Engineer: Proline stands out at this site, recurring throughout its loops. The target is a limonene-1,2-epoxide hydrolase domain-containing protein from Actinomycetes, and the binder is an 85-residue minibinder.

Target sequence: MPSTDGEHIVHDFLTRMGPTPADVRRTMDAFLTDDCVWQNPGSPVCRGKQEIFALLPPGFARLELRFRHMATAGEAVLAERIESMYLADGTPIALNLKVMAAFELRNGRISAWRDYYDPTRLISESPDW

Starting binder sequence: MKLSDDEIVDEVIEALKDAFEKGEFTEKVQAYAGAVSLVEMASYSPEKYIEKAIEAAAEALKEEGYPELTPEVLKKVYEKYKKLR

A model of the two together, with the target as the first chain:
Amino acid sequence: MPSTDGEHIVHDFLTRMGPTPADVRRTMDAFLTDDCVWQNPGSPVCRGKQEIFALLPPGFARLELRFRHMATAGEAVLAERIESMYLADGTPIALNLKVMAAFELRNGRISAWRDYYDPTRLISESPDW
Amino acid sequence: MKLSDDEIVDEVIEALKDAFEKGEFTEKVQAYAGAVSLVEMASYSPEKYIEKAIEAAAEALKEEGYPELTPEVLKKVYEKYKKLR
Repeated sequence: MPSTDGEHIVHDFLTRMGPTPADVRRTMDAFLTDDCVWQNPGSPVCRGKQEIFALLPPGFARLELRFRHMATAGEAVLAERIESMYLADGTPIALNLKVMAAFELRNGRISAWRDYYDPTRLISESPDW
Repeated sequence: MKLSDDEIVDEVIEALKDAFEKGEFTEKVQAYAGAVSLVEMASYSPEKYIEKAIEAAAEALKEEGYPELTPEVLKKVYEKYKKLR
């Protein structure tokens, strides 16, 4: 039954990730293991919460995640989301970014988090897909 | 007596290289890394958004105690940093 529990954990993680920077940090701190490995395209691999928090961009005001689909494949929870990130004046630094992610869990916390997206196309004119 | 913009840029670059090599991030180096991450994200955006993103990062860093990380310094840091990756 860990896959069922894992899906609830990942769903809660993605739905509580925002909107403010404080919400993001609180959610990451609560849901990630201390040694969590986070991988993003075009960025260094982050090993542990200290490195993960170091790569959170300063100055964003709002993060919006829209959860889409989820599946469990073996030990991994796979989740699709659409993500936008804005400055205080509404300027997007990511807009309608479509992300596939894989998550692995240990003892009820996320221990591996792999995002898949095109890091050279963070702004999309299509609000859906 | 204060560091020049170029000296600040070199300090930031060296601290980031050392932190990623060792896996050790002080609070100050976390601020450096976050600034580079935001500018990198913005660099793939239309030109009008890049400038606003850099200014927002500099203002946040100033409030966190790093007024030397001005928009001009951040732009130079990013240009050097992306050549190292």

Analyst: Every structure and binding effect here is computed, with nothing measured. The starting binder has no reliable placement on the target, so it offers no contacts to reason from.

Engineer: Each set of substitutions goes into the best design so far, initially that starting binder. Should M41A/K52I be avoided?

Analyst: Yes, predicted binding drops. The pair shortens a methionine in helix 2 and replaces a positive charge in helix 3 with a branched hydrocarbon. Neither version docks convincingly, so contacts cannot explain the loss.

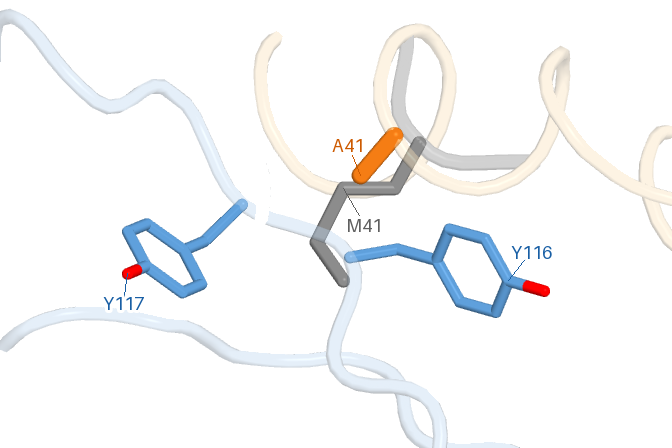
M41A near target Y116 and Y117, with the old binder overlaid on the new pose, the old side chain gray, the new one orange and target residues blue. These views use one predicted model apiece and draw its polar contacts as dashes; a bond that most other predictions lack is treated as absent in the text.

Engineer: What's the binding outcome of L38S/Y49F?

Analyst: A predicted reduction. Helix 2 trades a hydrophobic leucine for a small polar serine, and a tyrosine in helix 3 loses its hydroxyl. Placement stays uncertain, as does the cause.

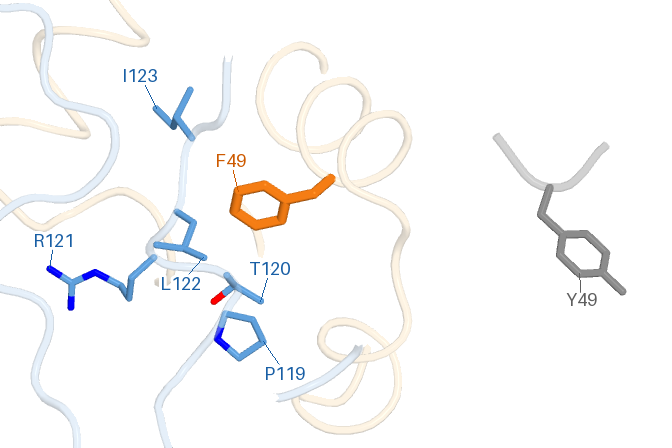
Y49F near target P119, T120, L122 and I123, with the old binder overlaid on the new pose.

Engineer: Evaluate M41I/A60S against the best design so far.

Analyst: It probably matches it in predicted binding. Position 41 in helix 2 stays hydrophobic but becomes branched, while position 60 in helix 3 gains a hydroxyl. No clear binding mode emerges, and neither substitution is kept.

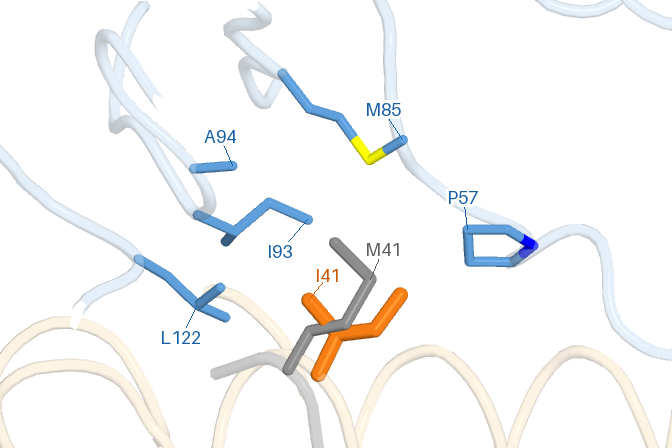
M41I with target P57, M85, I93 and L122.

Engineer: True or false: G34F/L38I would boost affinity for the target.

Analyst: False; predicted affinity goes down. Helix 2 gains a large aromatic ring in place of glycine, and a leucine one turn along becomes its isomer. Without a dependable structure, I cannot say which hurts.

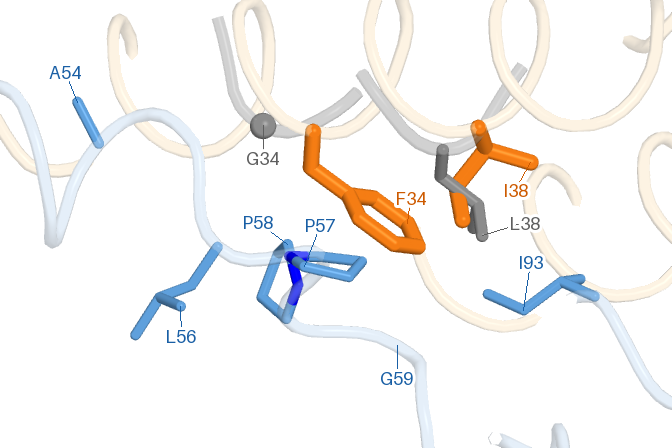
G34F/L38I with target A54, P57, P58 and I93.

Engineer: Should G34Y/S37Y be avoided?

Analyst: Yes, modelled binding weakens. Two small residues on one face of helix 2 become tyrosines. Crowding is conceivable, but there are no trustworthy contacts to show it.

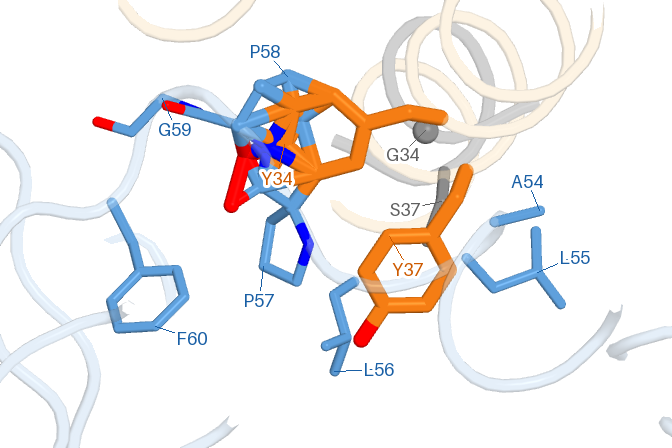
G34Y/S37Y beside the target stretch from A54 to F60.

Engineer: What does Q30K/K52M do to binding?

Analyst: The prediction is a reduction. Helix 2 gains a positive charge and helix 3 loses one, leaving net charge unchanged. The binder's position remains unresolved, so the reason is unclear.

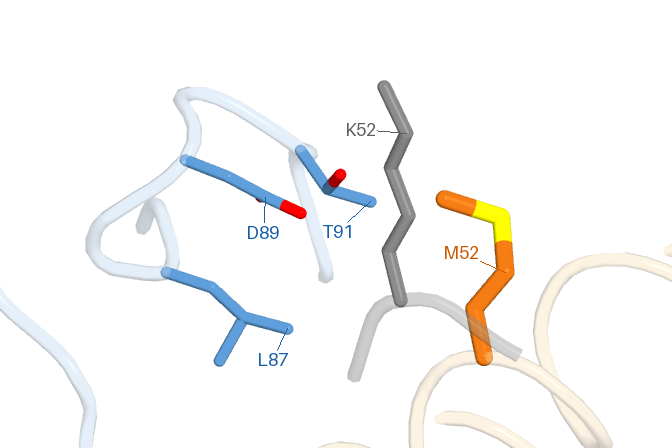
K52M with target L87, D89 and T91.

Engineer: How does Y81T/R85S compare with the best design so far?

Analyst: It is expected to bind about as well. Small hydroxyl-bearing residues replace a tyrosine in helix 4 and the terminal arginine, without settling the binder on the target. The starting sequence remains the reference.

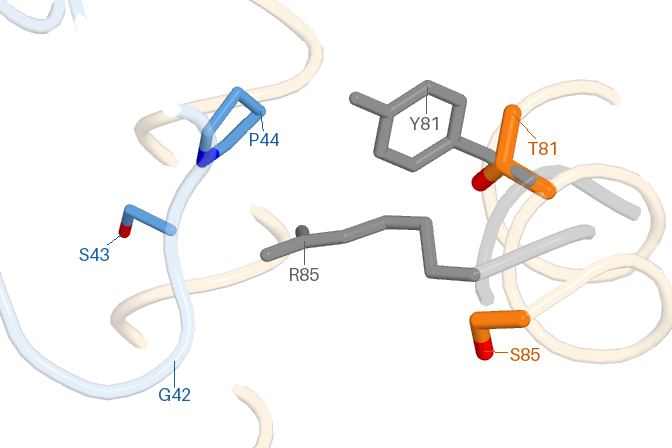
Y81T/R85S with target G42, S43 and P44.

Engineer: True or false: G34N/R85S would raise affinity.

Analyst: False; computed affinity stays about level. This design does, however, adopt a defined pose. In helix 2, binder N34 hydrogen-bonds to the backbone of target F53, A54 and L56, makes a backbone-to-backbone hydrogen bond with target A54, and rests against target A54, L56 and P58. The binder's terminal S85 makes no lasting contact.

An asparagine amide can both donate and accept hydrogen bonds, which suits exposed backbone. Yet plausible contacts need not mean a better design, and the pair is not carried forward.

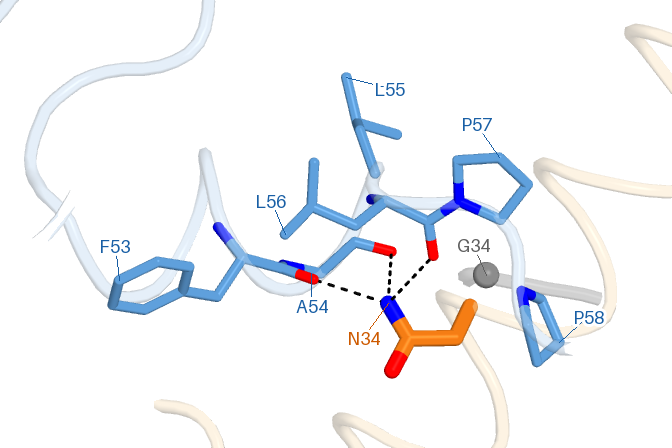
G34N with target F53, A54, L56 and P58.

Engineer: Is G34V/S37M a pair to avoid?

Analyst: Yes, binding is predicted to fall. Both substitutions add hydrophobic bulk to helix 2, but no credible interface appears that could explain the result.

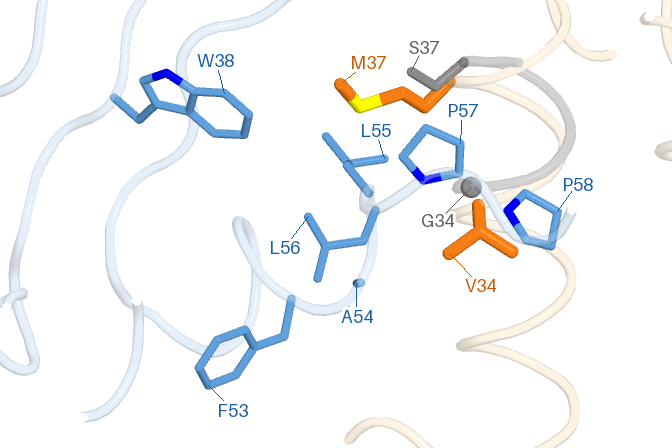
G34V/S37M with target W38 and the stretch from F53 to P58.

Engineer: What's the outcome of L38Y/K52A?

Analyst: A reduction in computed binding. A larger aromatic replaces leucine in helix 2, and the helix 3 lysine shrinks to a methyl side chain. Docking is too uncertain to blame either.

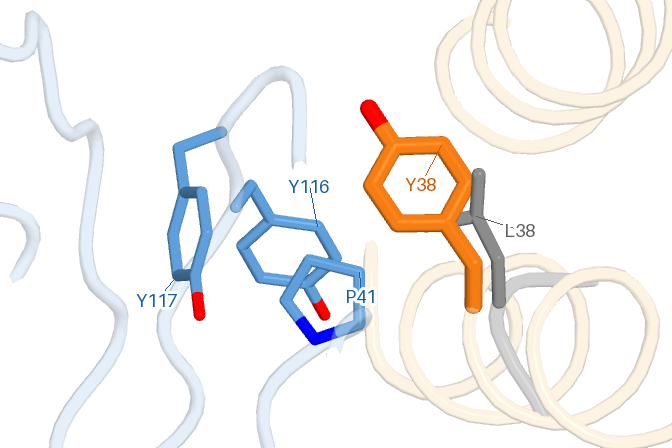
L38Y near target P41, Y116 and Y117, with the old binder overlaid on the new pose.

Engineer: Evaluate Q30D/K52M against the best design so far.

Analyst: It probably underperforms it. Adding an acid to helix 2 and removing the helix 3 lysine makes the binder more negative. Both charges at position 30 fare poorly, but each comes with K52M, and no reliable contacts separate their effects.

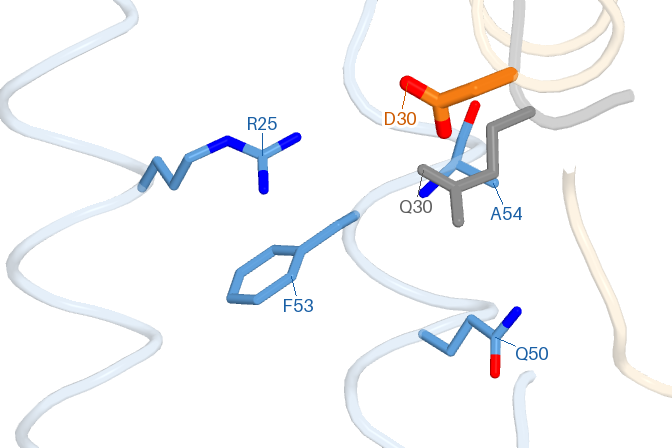
Q30D with target R25, Q50, F53 and A54.

Engineer: True or false: G34T/R85M would strengthen binding.

Analyst: False; predicted affinity declines. Helix 2 receives a branched polar residue, and the terminal side chain loses its charge. The pose is undetermined. None of these replacements for binder G34 yields an improvement, though each has a companion substitution.

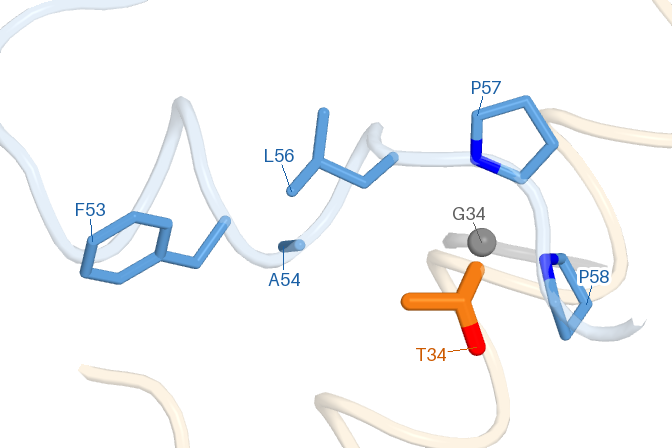
G34T with target F53, A54, L56 and P58.

Engineer: Should A33Q/K52L be avoided?

Analyst: Yes, expected binding drops. An alanine in helix 2 becomes longer and polar, while the helix 3 lysine turns hydrophobic. There is still no firm placement, but every design lacking binder K52 has fared worse, suggesting that the lysine is useful.

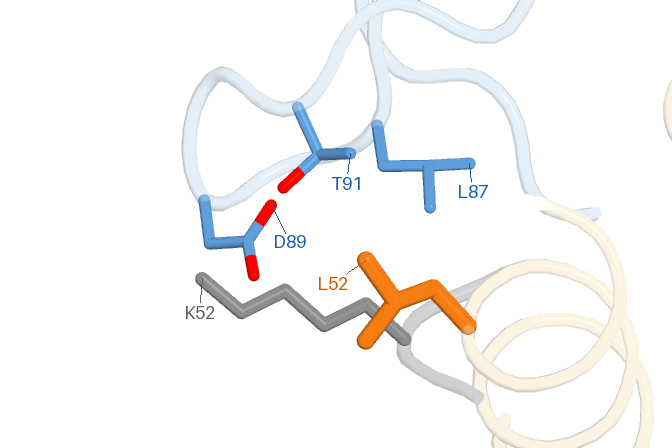
K52L with target L87, D89 and T91.

Engineer: What's the binding outcome of Y49Q/R85E?

Analyst: No meaningful shift is predicted. An amide replaces the ring in helix 3, and the terminal side chain reverses charge. There is no dependable interface to interpret, and neither substitution is retained.

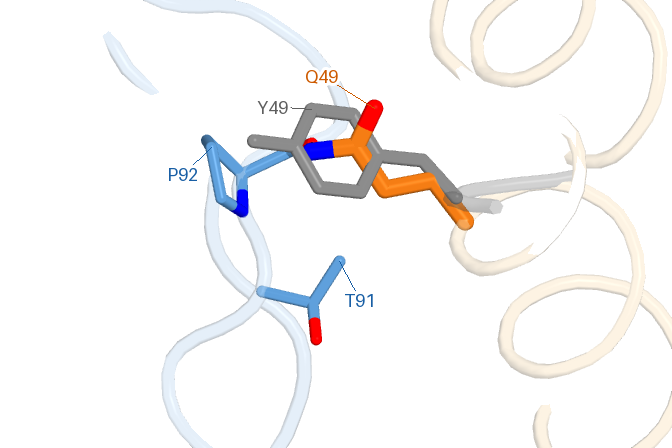
Y49Q with target T91 and P92.

Engineer: Assess F25Y/Y49F against the best design so far.

Analyst: It probably does worse. A hydroxyl is added to a ring in a binder loop and removed from one in helix 3. With the pose unsettled, contacts offer no explanation, and the starting sequence stands.

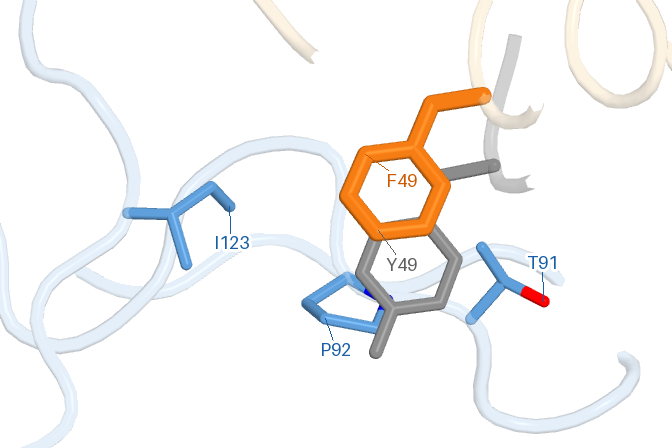
Y49F with target T91, P92 and I123.

Engineer: True or false: Q30M/S45L would boost affinity.

Analyst: True, predicted affinity rises sharply. Where the starting binder has no clear placement, this one does. Binder L45, in the loop between helices 2 and 3, nestles against target I93, L122 and I123. Binder M30, in helix 2, only grazes target Q50 and A54.

Leucine offers that hydrophobic cluster a nonpolar surface that serine lacks, so it plausibly anchors the binder. The substitutions arrive together, however, and neither can take sole credit. Both carry forward in what is now the best design so far.

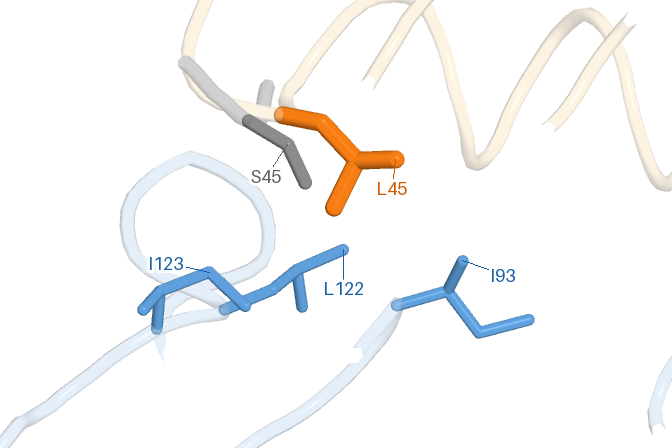
S45L with target I93, L122 and I123.

Engineer: On that background, should A33L/K52L be avoided?

Analyst: Yes, modelled binding drops steeply. Beforehand, binder A33 in helix 2 sits against target A54, while binder K52 in helix 3 forms a salt bridge with target D89 and leans on target T91. Afterward, the binder has no reliable pose.

Leucine cannot replace that charge pairing, and it may be too large for the alanine's space. Losing the salt bridge would fit the other poor results at position 52, though none tests it alone. The pair is dropped.

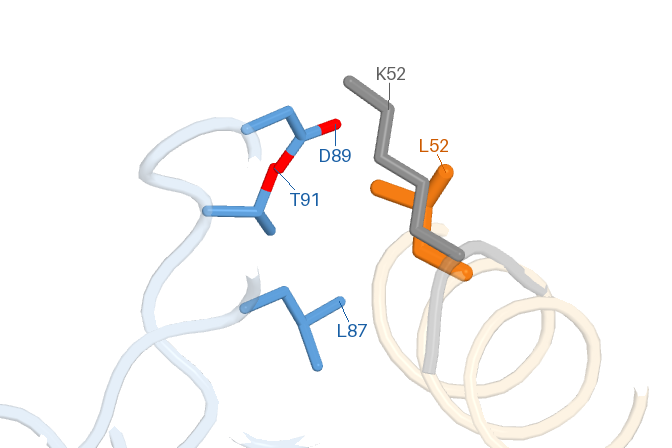
K52L beside target L87, D89 and T91.

Engineer: What does A56S/L61Y do to binding?

Analyst: A large reduction is predicted. Both positions lie in helix 3, where binder A56 touches target L87 and binder L61 lies against target P58. With the substitutions, the defined pose disappears. Serine may put a hydroxyl against nonpolar surface, and tyrosine may crowd the proline; either could be responsible. Q30M/S45L remains the best design so far.

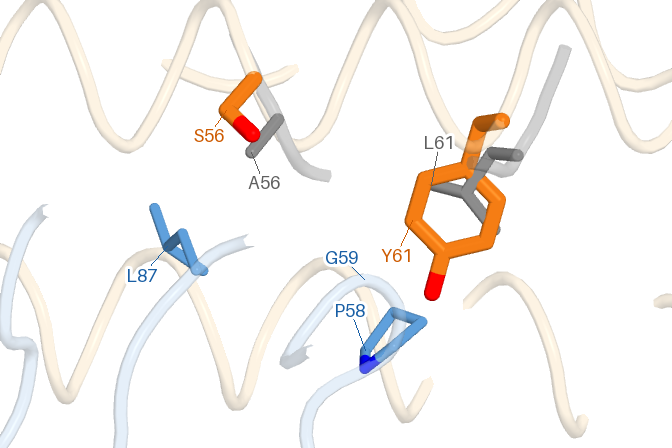
A56S/L61Y with target P58, G59 and L87.

Engineer: Evaluate A31K/A60S against that design.

Analyst: It probably outperforms it, by a wide predicted margin. In helix 3, binder A60 only brushes target P58 and G59, whereas S60 fits against P58 and hydrogen-bonds to the G59 backbone. Binder position 31, in helix 2, has no persistent target contact as either alanine or lysine.

Elsewhere, binder F20 gains contact with target S43, binder F25 with target L55, and binder M30 with target E51. Binder G34 loses its backbone hydrogen bond with target A54, and binder L45 loses touch with target L122.

A small hydroxyl reaching the target's loop backbone may help reseat the binder. Still, an indirect contribution from binder K31 is possible, and A60S brings no gain when paired with M41I in the starting sequence, so its value may depend on context. Both substitutions are kept.

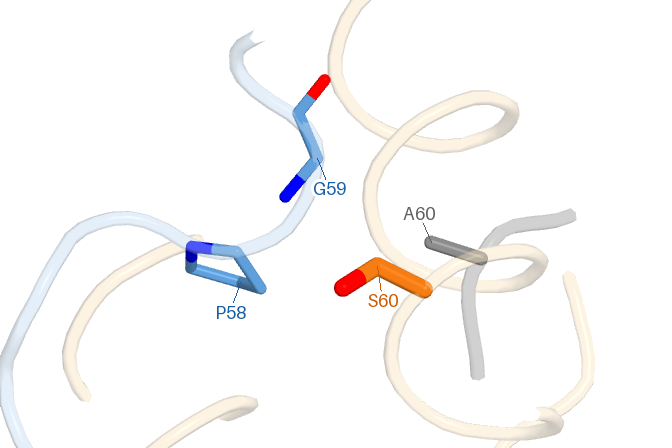
A60S with target P58 and G59.

Engineer: Which design is best overall?

Analyst: The one carrying Q30M/A31K/S45L/A60S. It is predicted to bind far better than the start, with a confidently modelled interface.

Its sequence is: MKLSDDEIVDEVIEALKDAFEKGEFTEKVMKYAGAVSLVEMASYLPEKYIEKAIEAAAESLKEEGYPELTPEVLKKVYEKYKKLR

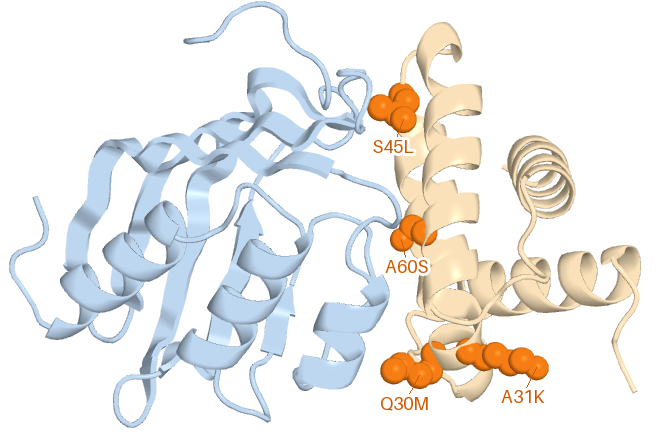
The whole final complex, with the target pale blue, the binder pale orange and side chains that differ from the start as orange spheres.

Engineer: What does this target want from a binder?

Analyst: The predictions favor nonpolar cover for target I93 and I123, supplied by leucine at binder position 45 alongside binder M41, P46 and Y49. Around target P58, they favor binder L38, A57 and L61, plus a serine at position 60 that reaches the target G59 backbone. Binder F20 and F25 lay aromatic rings against target P44, and binder Y44 covers target P119, T120 and L122.

They also favor lysine at binder position 52 opposite target D89, methionine at 30 against target E51 and A54, and compact alanines at 33 and 56 facing target A54 and L87, respectively. Binder S37 adds a hydrogen bond to the target L55 backbone, and binder E40 adds one to target S43.

The cautions all come from paired substitutions, so they are tentative for any single binder position. The predictions favor keeping the charge at 52 and the leucine at 38, and avoiding bulky or branched residues at 33 and 34, a polar group at 56, and a large ring at 61.